The target is a DUF3467 domain-containing protein from Eisenbacteria bacterium.

Target sequence: MSLLGRDAGGEGTPQGPPPGAPGPAPHQVKVELGEKEAEGIYSNLVLLTHSPSEFLFDFARILPGVPKAKVYARIIMTPQNAKGLLGVLQKNLEAYEKKHGKVPAHGDFPPHRDIGFK

Starting minibinder: GEKKERLRIIDPDGNVIDLEPFREALEEAARNGDEEKLEEILEKIRKKYEKKLPDDKKFLIDIQLDYLKELLKENGGELLFYSISVVLFNQQ

Co-folded model of the target and the binder:
């Protein structure tokens, strides 16, 4: 199993009819959504951390009466890609708010403060 | 801190909780496989913050601390990840 290509199985083969767009890649990228992936993963908690080389997003679920959060999906990306994700999310949120009104701000983060153990 | 990045937890309201004072002790305990000491340090952190946080947020800090423990164990007692944040999506 390849580290990079989640084995989306041979079903990831591009299928665009015309593959007339010559690009650096020799084939068109096809997006495939499996039945299980189409169900989605309910997540009500995200744990985010990073190292010099990676951002780590652990999407977790916590339920009433359960004393533990369980991680159901771990997404790893480079800092550059995490920055790209942030930018796209921001633009999408701006577009949403322009059409549908402002989203109430929950969990707005002030300039951070050191609560500190001092 | 001798490293560029300090060990931090960002609480659900976005406040920064600086854990750098505990970093060396946490790494040493994890490196030695001393689970009992590791839990002891984590409990010390929990007690220090217990009085500063509303009850409904204490469990999220506990989750973040337990996550820190799992990250330490995954990496052989070395902290490779910093600035642990949590986002609780609105369920209320």
């Amino acid at each position: 199993m390849s580290l990079l290509g989640r084995d989306a199985g041979g079903e990831g083969t591009p299928q665009g009819p015309p593959p007339g767009a010559p690009g650096p890649a020799p084939h068109q990228v096809k997006v495939e959504l499996g039945e299980k992936e189409a169900e989605g993963i309910y997540s009500n908690l995200v744990l985010l951390t990073h190292s010099p080389s990676e951002f780590l997003f652990d999407f977790a679920r916590i339920l009433p009466g359960v004393p533990k959060a369980k991680v159901y999906a771990r997404i790893i990306m480079t800092p550059q890609n995490a920055k790209g994700l942030l930018g796209v999310l921001q633009k999408n949120l701006e577009a949403y708010e322009k059409k549908h009104g402002k989203v109430p701000a929950h969990g707005d983060f002030p300039p951070h403060r050191d609560i500190g153990f001092k | 801190g001798e490293k560029k990045e300090r060990l931090r937890i960002i609480d659900p309201d976005g406040n920064v909780i600086d854990l750098e004072p505990f970093r060396e002790a946490l790494e040493e305990a994890a490196r030695n496989g001393d689970e009992e000491k590791l839990e002891e340090i984590l409990e010390k952190i929990r007690k220090k913050y217990e009085k500063k946080l509303p009850d409904d947020k204490k469990f999220l800090i506990d989750i973040q601390l337990d996550y820190l423990k799992e990250l330490l164990k995954e990496n052989g007692g070395e902290l490779l990840f910093y600035s642990i944040s949590v986002v609780l999506f609105n369920q209320q």

Every structure and every change in binding described here is a computer prediction, with no lab measurement behind it.

What happens in the first round, when the binder takes the swaps L80->K, F81->Y and V87->Y?

Prediction: a large gain, and this design becomes the incumbent. In a binder loop, F81 lies against the target's T49, H50, S51 and L56. Tyrosine keeps those contacts and adds a hydrogen bond to target E54, a plausible benefit of putting a hydroxyl on the ring. Binder K80 only grazes the target, as leucine did, and Y87 preserves the third strand's backbone pairing with target V46. Binder F89 also reaches target F59. The three swaps share the credit.

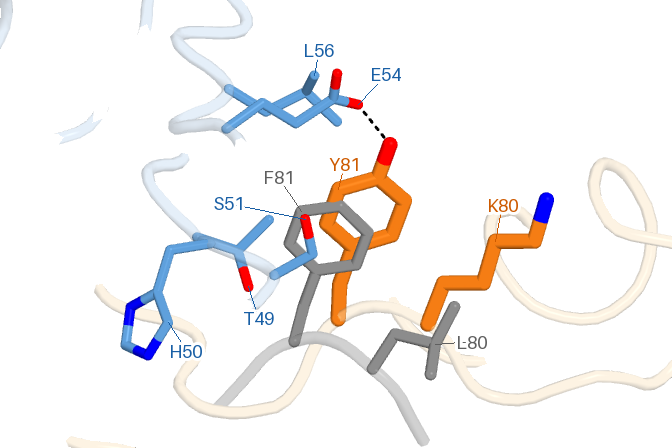
F81->Y and L80->K with target T49, H50, S51, E54 and L56; old side chains are gray, new ones orange and target residues blue. Only one of the repeated predictions is pictured each time, with dashes for its possible hydrogen bonds; the description keeps to bonds found in a majority of the models.

How does the binder fare with D56->E, I63->M, Y87->F and L88->F?

Prediction: it binds much worse, so the incumbent stays. On the binder's third strand, F87 picks up target F109, and F88 spreads from target L45 to N44 and I62. On its third helix, M63 trades target L47 and I62 for L45, while position 56 stays out of contact. Binder F89 loses target F59. The new rings may disturb the neighboring fit despite touching more of the target.

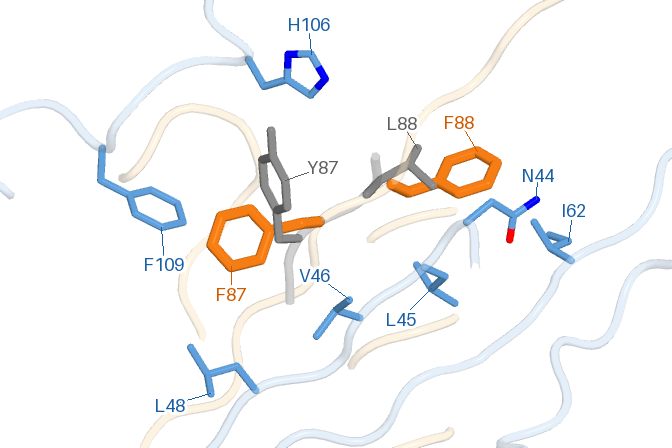
L88->F and Y87->F with target N44, L45, V46, I62 and F109.

What do F59->Y, S83->D, V86->I and N90->D do together?

Prediction: affinity increases, and all four swaps carry forward. Binder I86 rests on target L45 and L47 as valine did, offering these leucines a little more hydrophobic surface. In the flanking loops, D90 gains a hydrogen bond to target Y42, and D83 leans on target H50 in place of serine's backbone bond to T49. Binder Y59 largely lets go of target I62, and binder E5 loses its hydrogen bond to H50. No single swap can be credited.

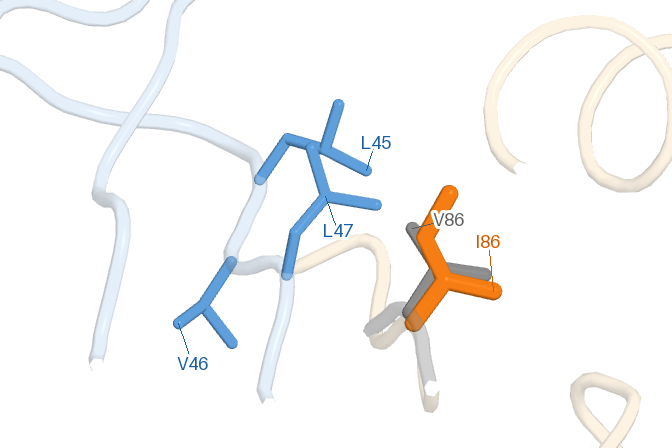
V86->I with target L45, V46 and L47.

What is the effect of K80->P and Q91->N, both in binder loops?

Prediction: the calculation disfavors the pair, and it is dropped. Position 80 only brushes the target's H50, S51 and P52 with either side chain, and position 91 has no lasting partner before or after. The contacts do not explain the loss, though proline removes a charge and restricts the backbone right beside binder Y81.

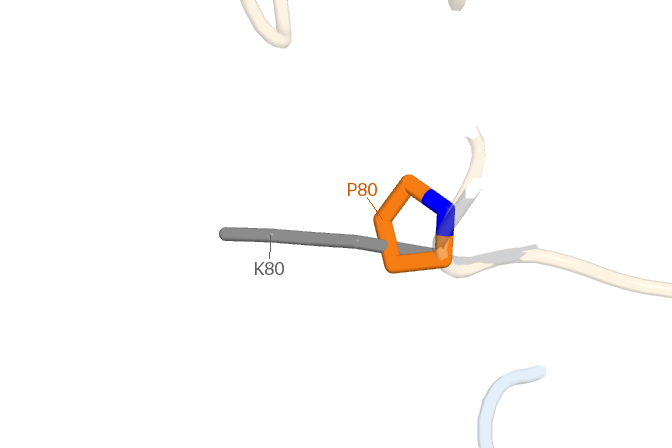
K80->P, with no target residue near enough to draw.

Where do L71->F and Y81->H take the design?

Prediction: to a large loss, leaving the incumbent in place. Binder H81 still hydrogen bonds to target E54, but its smaller ring no longer packs against E54 or L56. That suggests hydrophobic coverage matters here alongside the polar bond. Helix position 71 stays at the fringe of the interface, though its larger ring could contribute too. Binder I63 and F89 also lose their contacts with target L47 and F59, respectively.

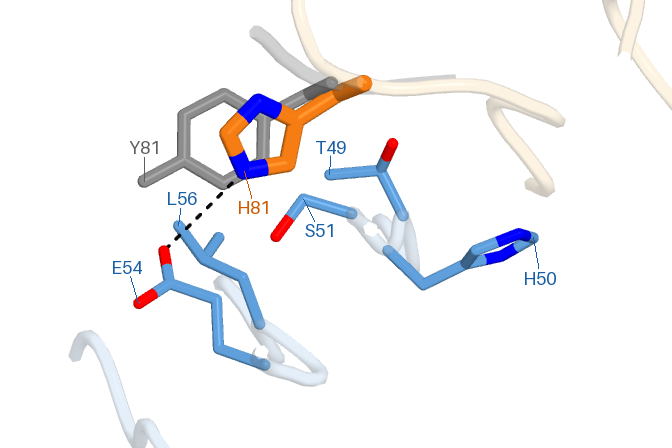
Y81->H with target T49, H50, S51, E54 and L56.

What comes of D56->G and Y59->F in the binder's third helix?

Prediction: essentially no change, so the incumbent is kept. Binder F59 recovers the contact with target I62 that tyrosine had loosened, and position 56 stays unengaged. Either that contact is worth little, or glycine, which tends to weaken helices, cancels its benefit.

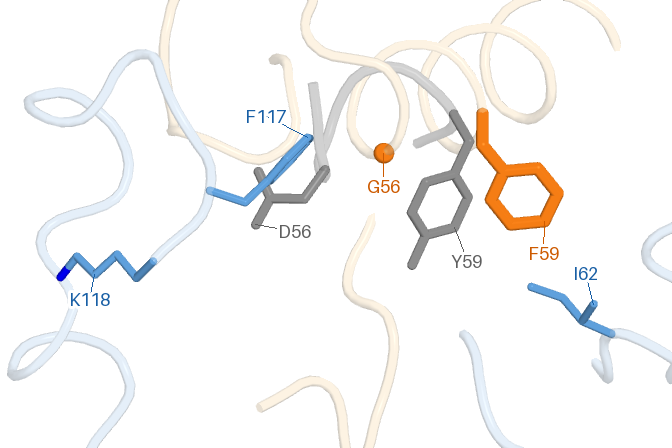
Y59->F and D56->G with target I62, F117 and K118.

How does the complex respond to Y67->R, Y82->L, D90->N and Q92->R?

Prediction: it is strongly destabilized, and the swaps are discarded. The variant cannot be placed reliably on the target, so only the old contacts can be read. Binder Y67 reached from the third helix to cover target L47 and hydrogen bond to D58. Arginine might pair with that aspartate but lacks a ring to lay on the leucine. Binder Y82 made backbone bonds to target T49 and H50, D90 bonded to target Y42, and Q92 was free. The cause remains uncertain.

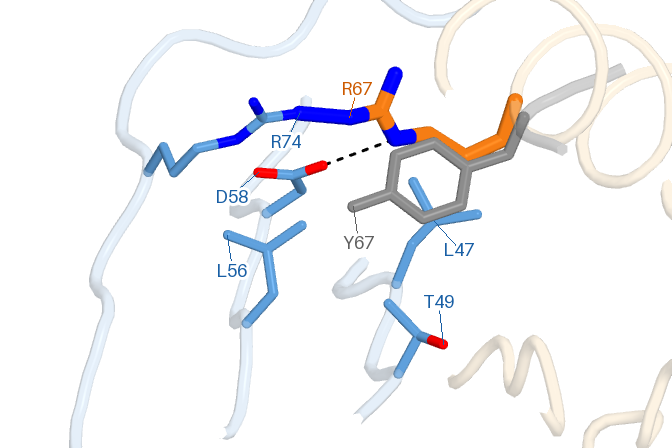
Y67->R with target L47, T49, L56, D58 and R74.

What about D83->E, I86->V and Y87->W, in and just before the binder's third strand?

Prediction: affinity decreases sharply, and the incumbent holds. Binder W87 keeps the backbone pairing with target V46, but its side chain shifts from V46 and H106 to H106 and G107. V86 still meets target L45 and L47, and E83 gains a backbone bond to target T49 as binder Y82 loses one. Binder F89 also slips off target F59. The bulky tryptophan may be unsettling the strand, though it is not tested alone.

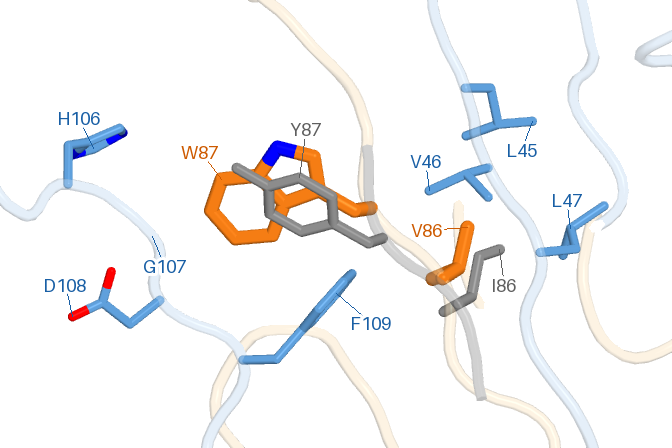
Y87->W and I86->V with target L45, V46, L47, H106 and G107.

What follows from Y82->T and L88->D?

Prediction: the binder binds better, making this the new incumbent. Binder T82 retains both backbone bonds to target T49 and H50, which need no aromatic ring. D88 gives up leucine's packing against target L45 and only skims the surface. Meanwhile, binder D83 gains a hydrogen bond to target H50, and binder E5 settles against target P52. The benefit may therefore be indirect, through a better seated loop.

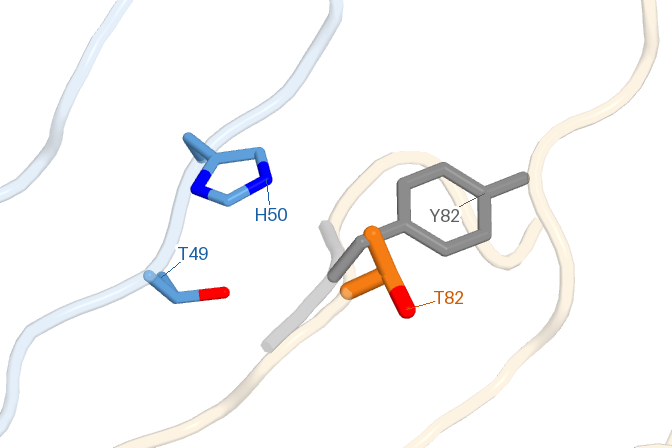
Y82->T with target T49 and H50.

How are K80->Q, D83->S and S85->E received?

Prediction: they are disfavored and left behind. In the incumbent, binder K80 forms a salt bridge with target E54, which neutral glutamine cannot make. S83 exchanges aspartate's contacts with target H50 for a backbone bond to T49, and binder Y81 stops packing against E54. On the strand, E85 keeps its pairing with target L48 and adds a hydrogen bond to H112. This and other new contacts near the target's tail apparently fail to offset the looser loop.

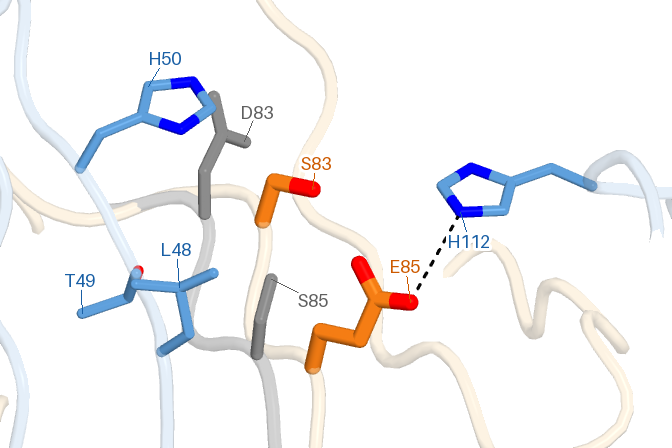
S85->E and D83->S with target L48, T49, H50 and H112.

What happens with E5->R, Y67->W and D90->E?

Prediction: a loss of affinity, so the incumbent continues. Binder W67 keeps tyrosine's contacts with target L47, T49 and D58, hydrogen bond included, and extends to L48 and L56. R5 rests on target P52 as glutamate did, and E90 moves its hydrogen bond from target N44 to Y42. Binder F89 loses target F59, but otherwise the contacts offer little explanation.

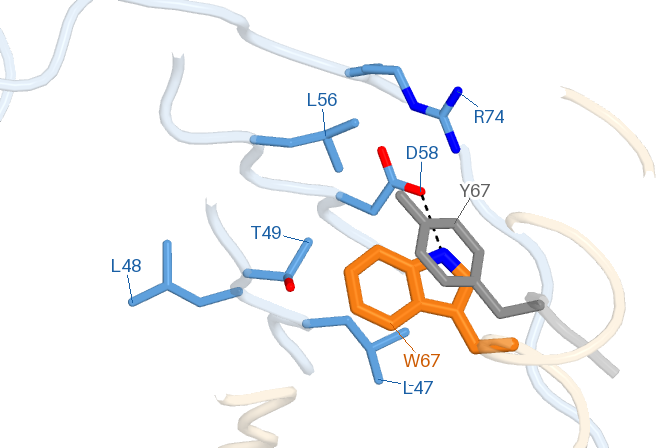
Y67->W with target L47, L48, T49, L56 and D58.

How does the design do with E5->H, Y81->S and I84->L?

Prediction: it binds far worse and is set aside. Binder S81 hydrogen bonds to target T49 and still touches H50, but is too short to reach S51, E54 or L56. As with histidine earlier, shrinking this side chain plausibly leaves the patch uncovered. Binder H5 also loses target P52, while strand position 84 remains marginal with either isomer.

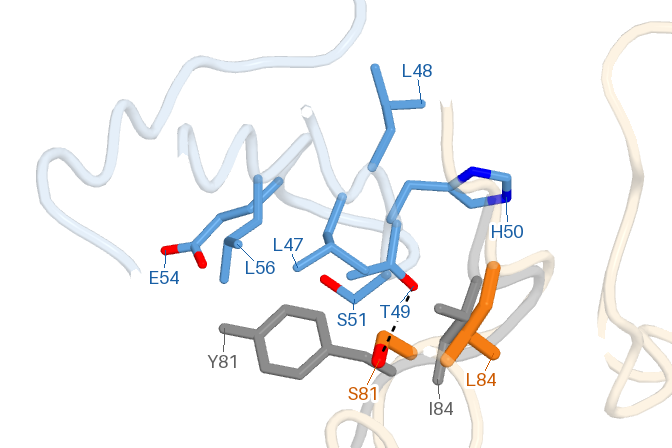
Y81->S and I84->L with target T49, H50, S51, E54 and L56.

What is the result of Y59->M, Y67->F and F89->W?

Prediction: the complex is destabilized, and the incumbent remains. Binder F67 still covers target L47, T49 and D58, but without the hydroxyl it cannot hydrogen bond to D58, one possible cost. Binder W89 touches the same target residues as phenylalanine, S43 through V46 and F59, so the extra bulk finds no new partner. Binder M59 gains contact with target I62, which does not rescue the set.

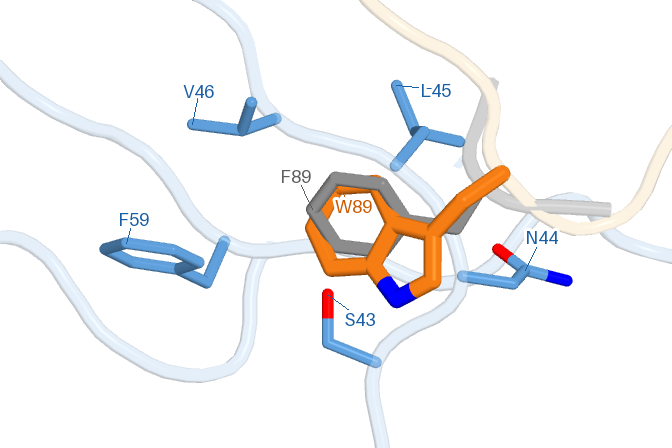
F89->W with target S43, N44, L45, V46 and F59.

What do K52->E, Q64->A and Y87->I bring?

Prediction: affinity decreases, and none is kept. Binder I87 suits a strand and holds the backbone pairing with target V46, but loses tyrosine's contact with target H106. Nearby, binder F89 loses target S43 and L45. The two helix positions had little or no contact to give up, which points tentatively to the missing ring.

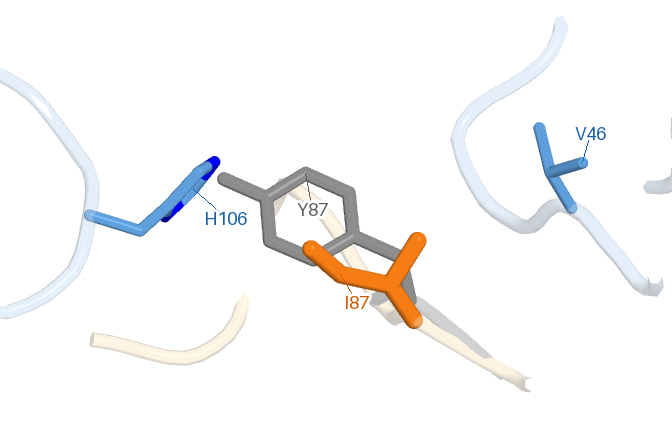
Y87->I with target V46 and H106, the old binder overlaid on the new pose.

How do E5->L, K80->E and F89->N play out?

Prediction: the calculation strongly disfavors them, so the incumbent stands. Binder N89 loses both phenylalanine's broad packing, including target L45, V46 and F59, and its backbone pairing with target N44. A small polar amide seems a poor match for that oily patch. Binder E80 replaces the salt bridge to target E54 with a like charge, and binder D83 loses its bond to target H50. L5 still rests on target P52.

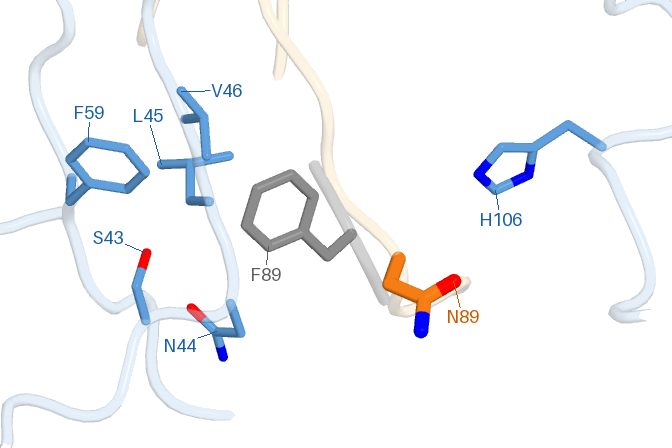
F89->N with target S43, N44, L45, V46, F59 and H106.

What changes with L60->F, E74->V and I84->L?

Prediction: a large loss, and the swaps are rejected. Binder E74, on the third helix, forms a salt bridge with target R74, and valine leaves that arginine without this partner. Binder F60 loses a faint contact with target L45, while L84 moves against target T49. The broken charge pair is a likely contributor, though I84->L has now appeared in two large losses and may share the blame.

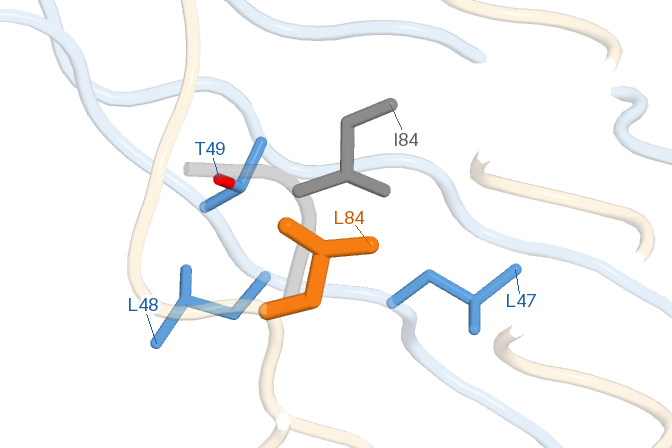
I84->L with target L47, L48 and T49.

The best design overall comes from round nine and is predicted to bind far better than the start, with a confidently modelled interface. It carries F59->Y, L80->K, F81->Y, Y82->T, S83->D, V86->I, V87->Y, L88->D and N90->D.

Final sequence: GEKKERLRIIDPDGNVIDLEPFREALEEAARNGDEEKLEEILEKIRKKYEKKLPDDKKYLIDIQLDYLKELLKENGGELKYTDISIYDFDQQ

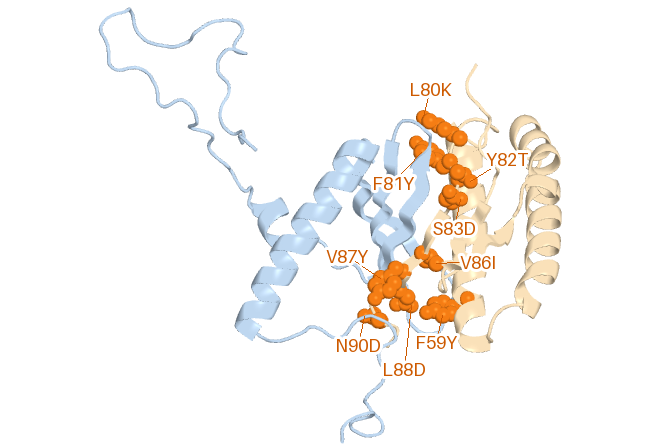
The whole final complex, with the target pale blue, the binder pale orange and side chains that differ from the start as orange spheres.

So what does this target want? The predictions favor a binder that pairs with its N44 to H50 stretch, using the backbone of binder positions 82, 85, 87 and 89. Along that edge, they favor tyrosine at binder 81 to cover target L56 and bond to E54, isoleucine at 86 against target L45 and L47, tyrosine at 87 beside target H106, and phenylalanine at 89 over target V46 and F59. From the helix, binder Y67 supplies both a ring for target L47 and a hydroxyl for D58.

Polar partners complete the favored pattern: binder E74 with target R74, K80 with target E54, D83 with target H50, and D90 with target N44 or Y42. Binder positions 82 and 88 can be small and polar.

The calculations argue against shrinking the rings at binder 81 and 89, removing the charge pairs, or adding bulk at 67, 87, 88 or 89 just to touch more surface. Since every round combines swaps, these single-position preferences remain inferences.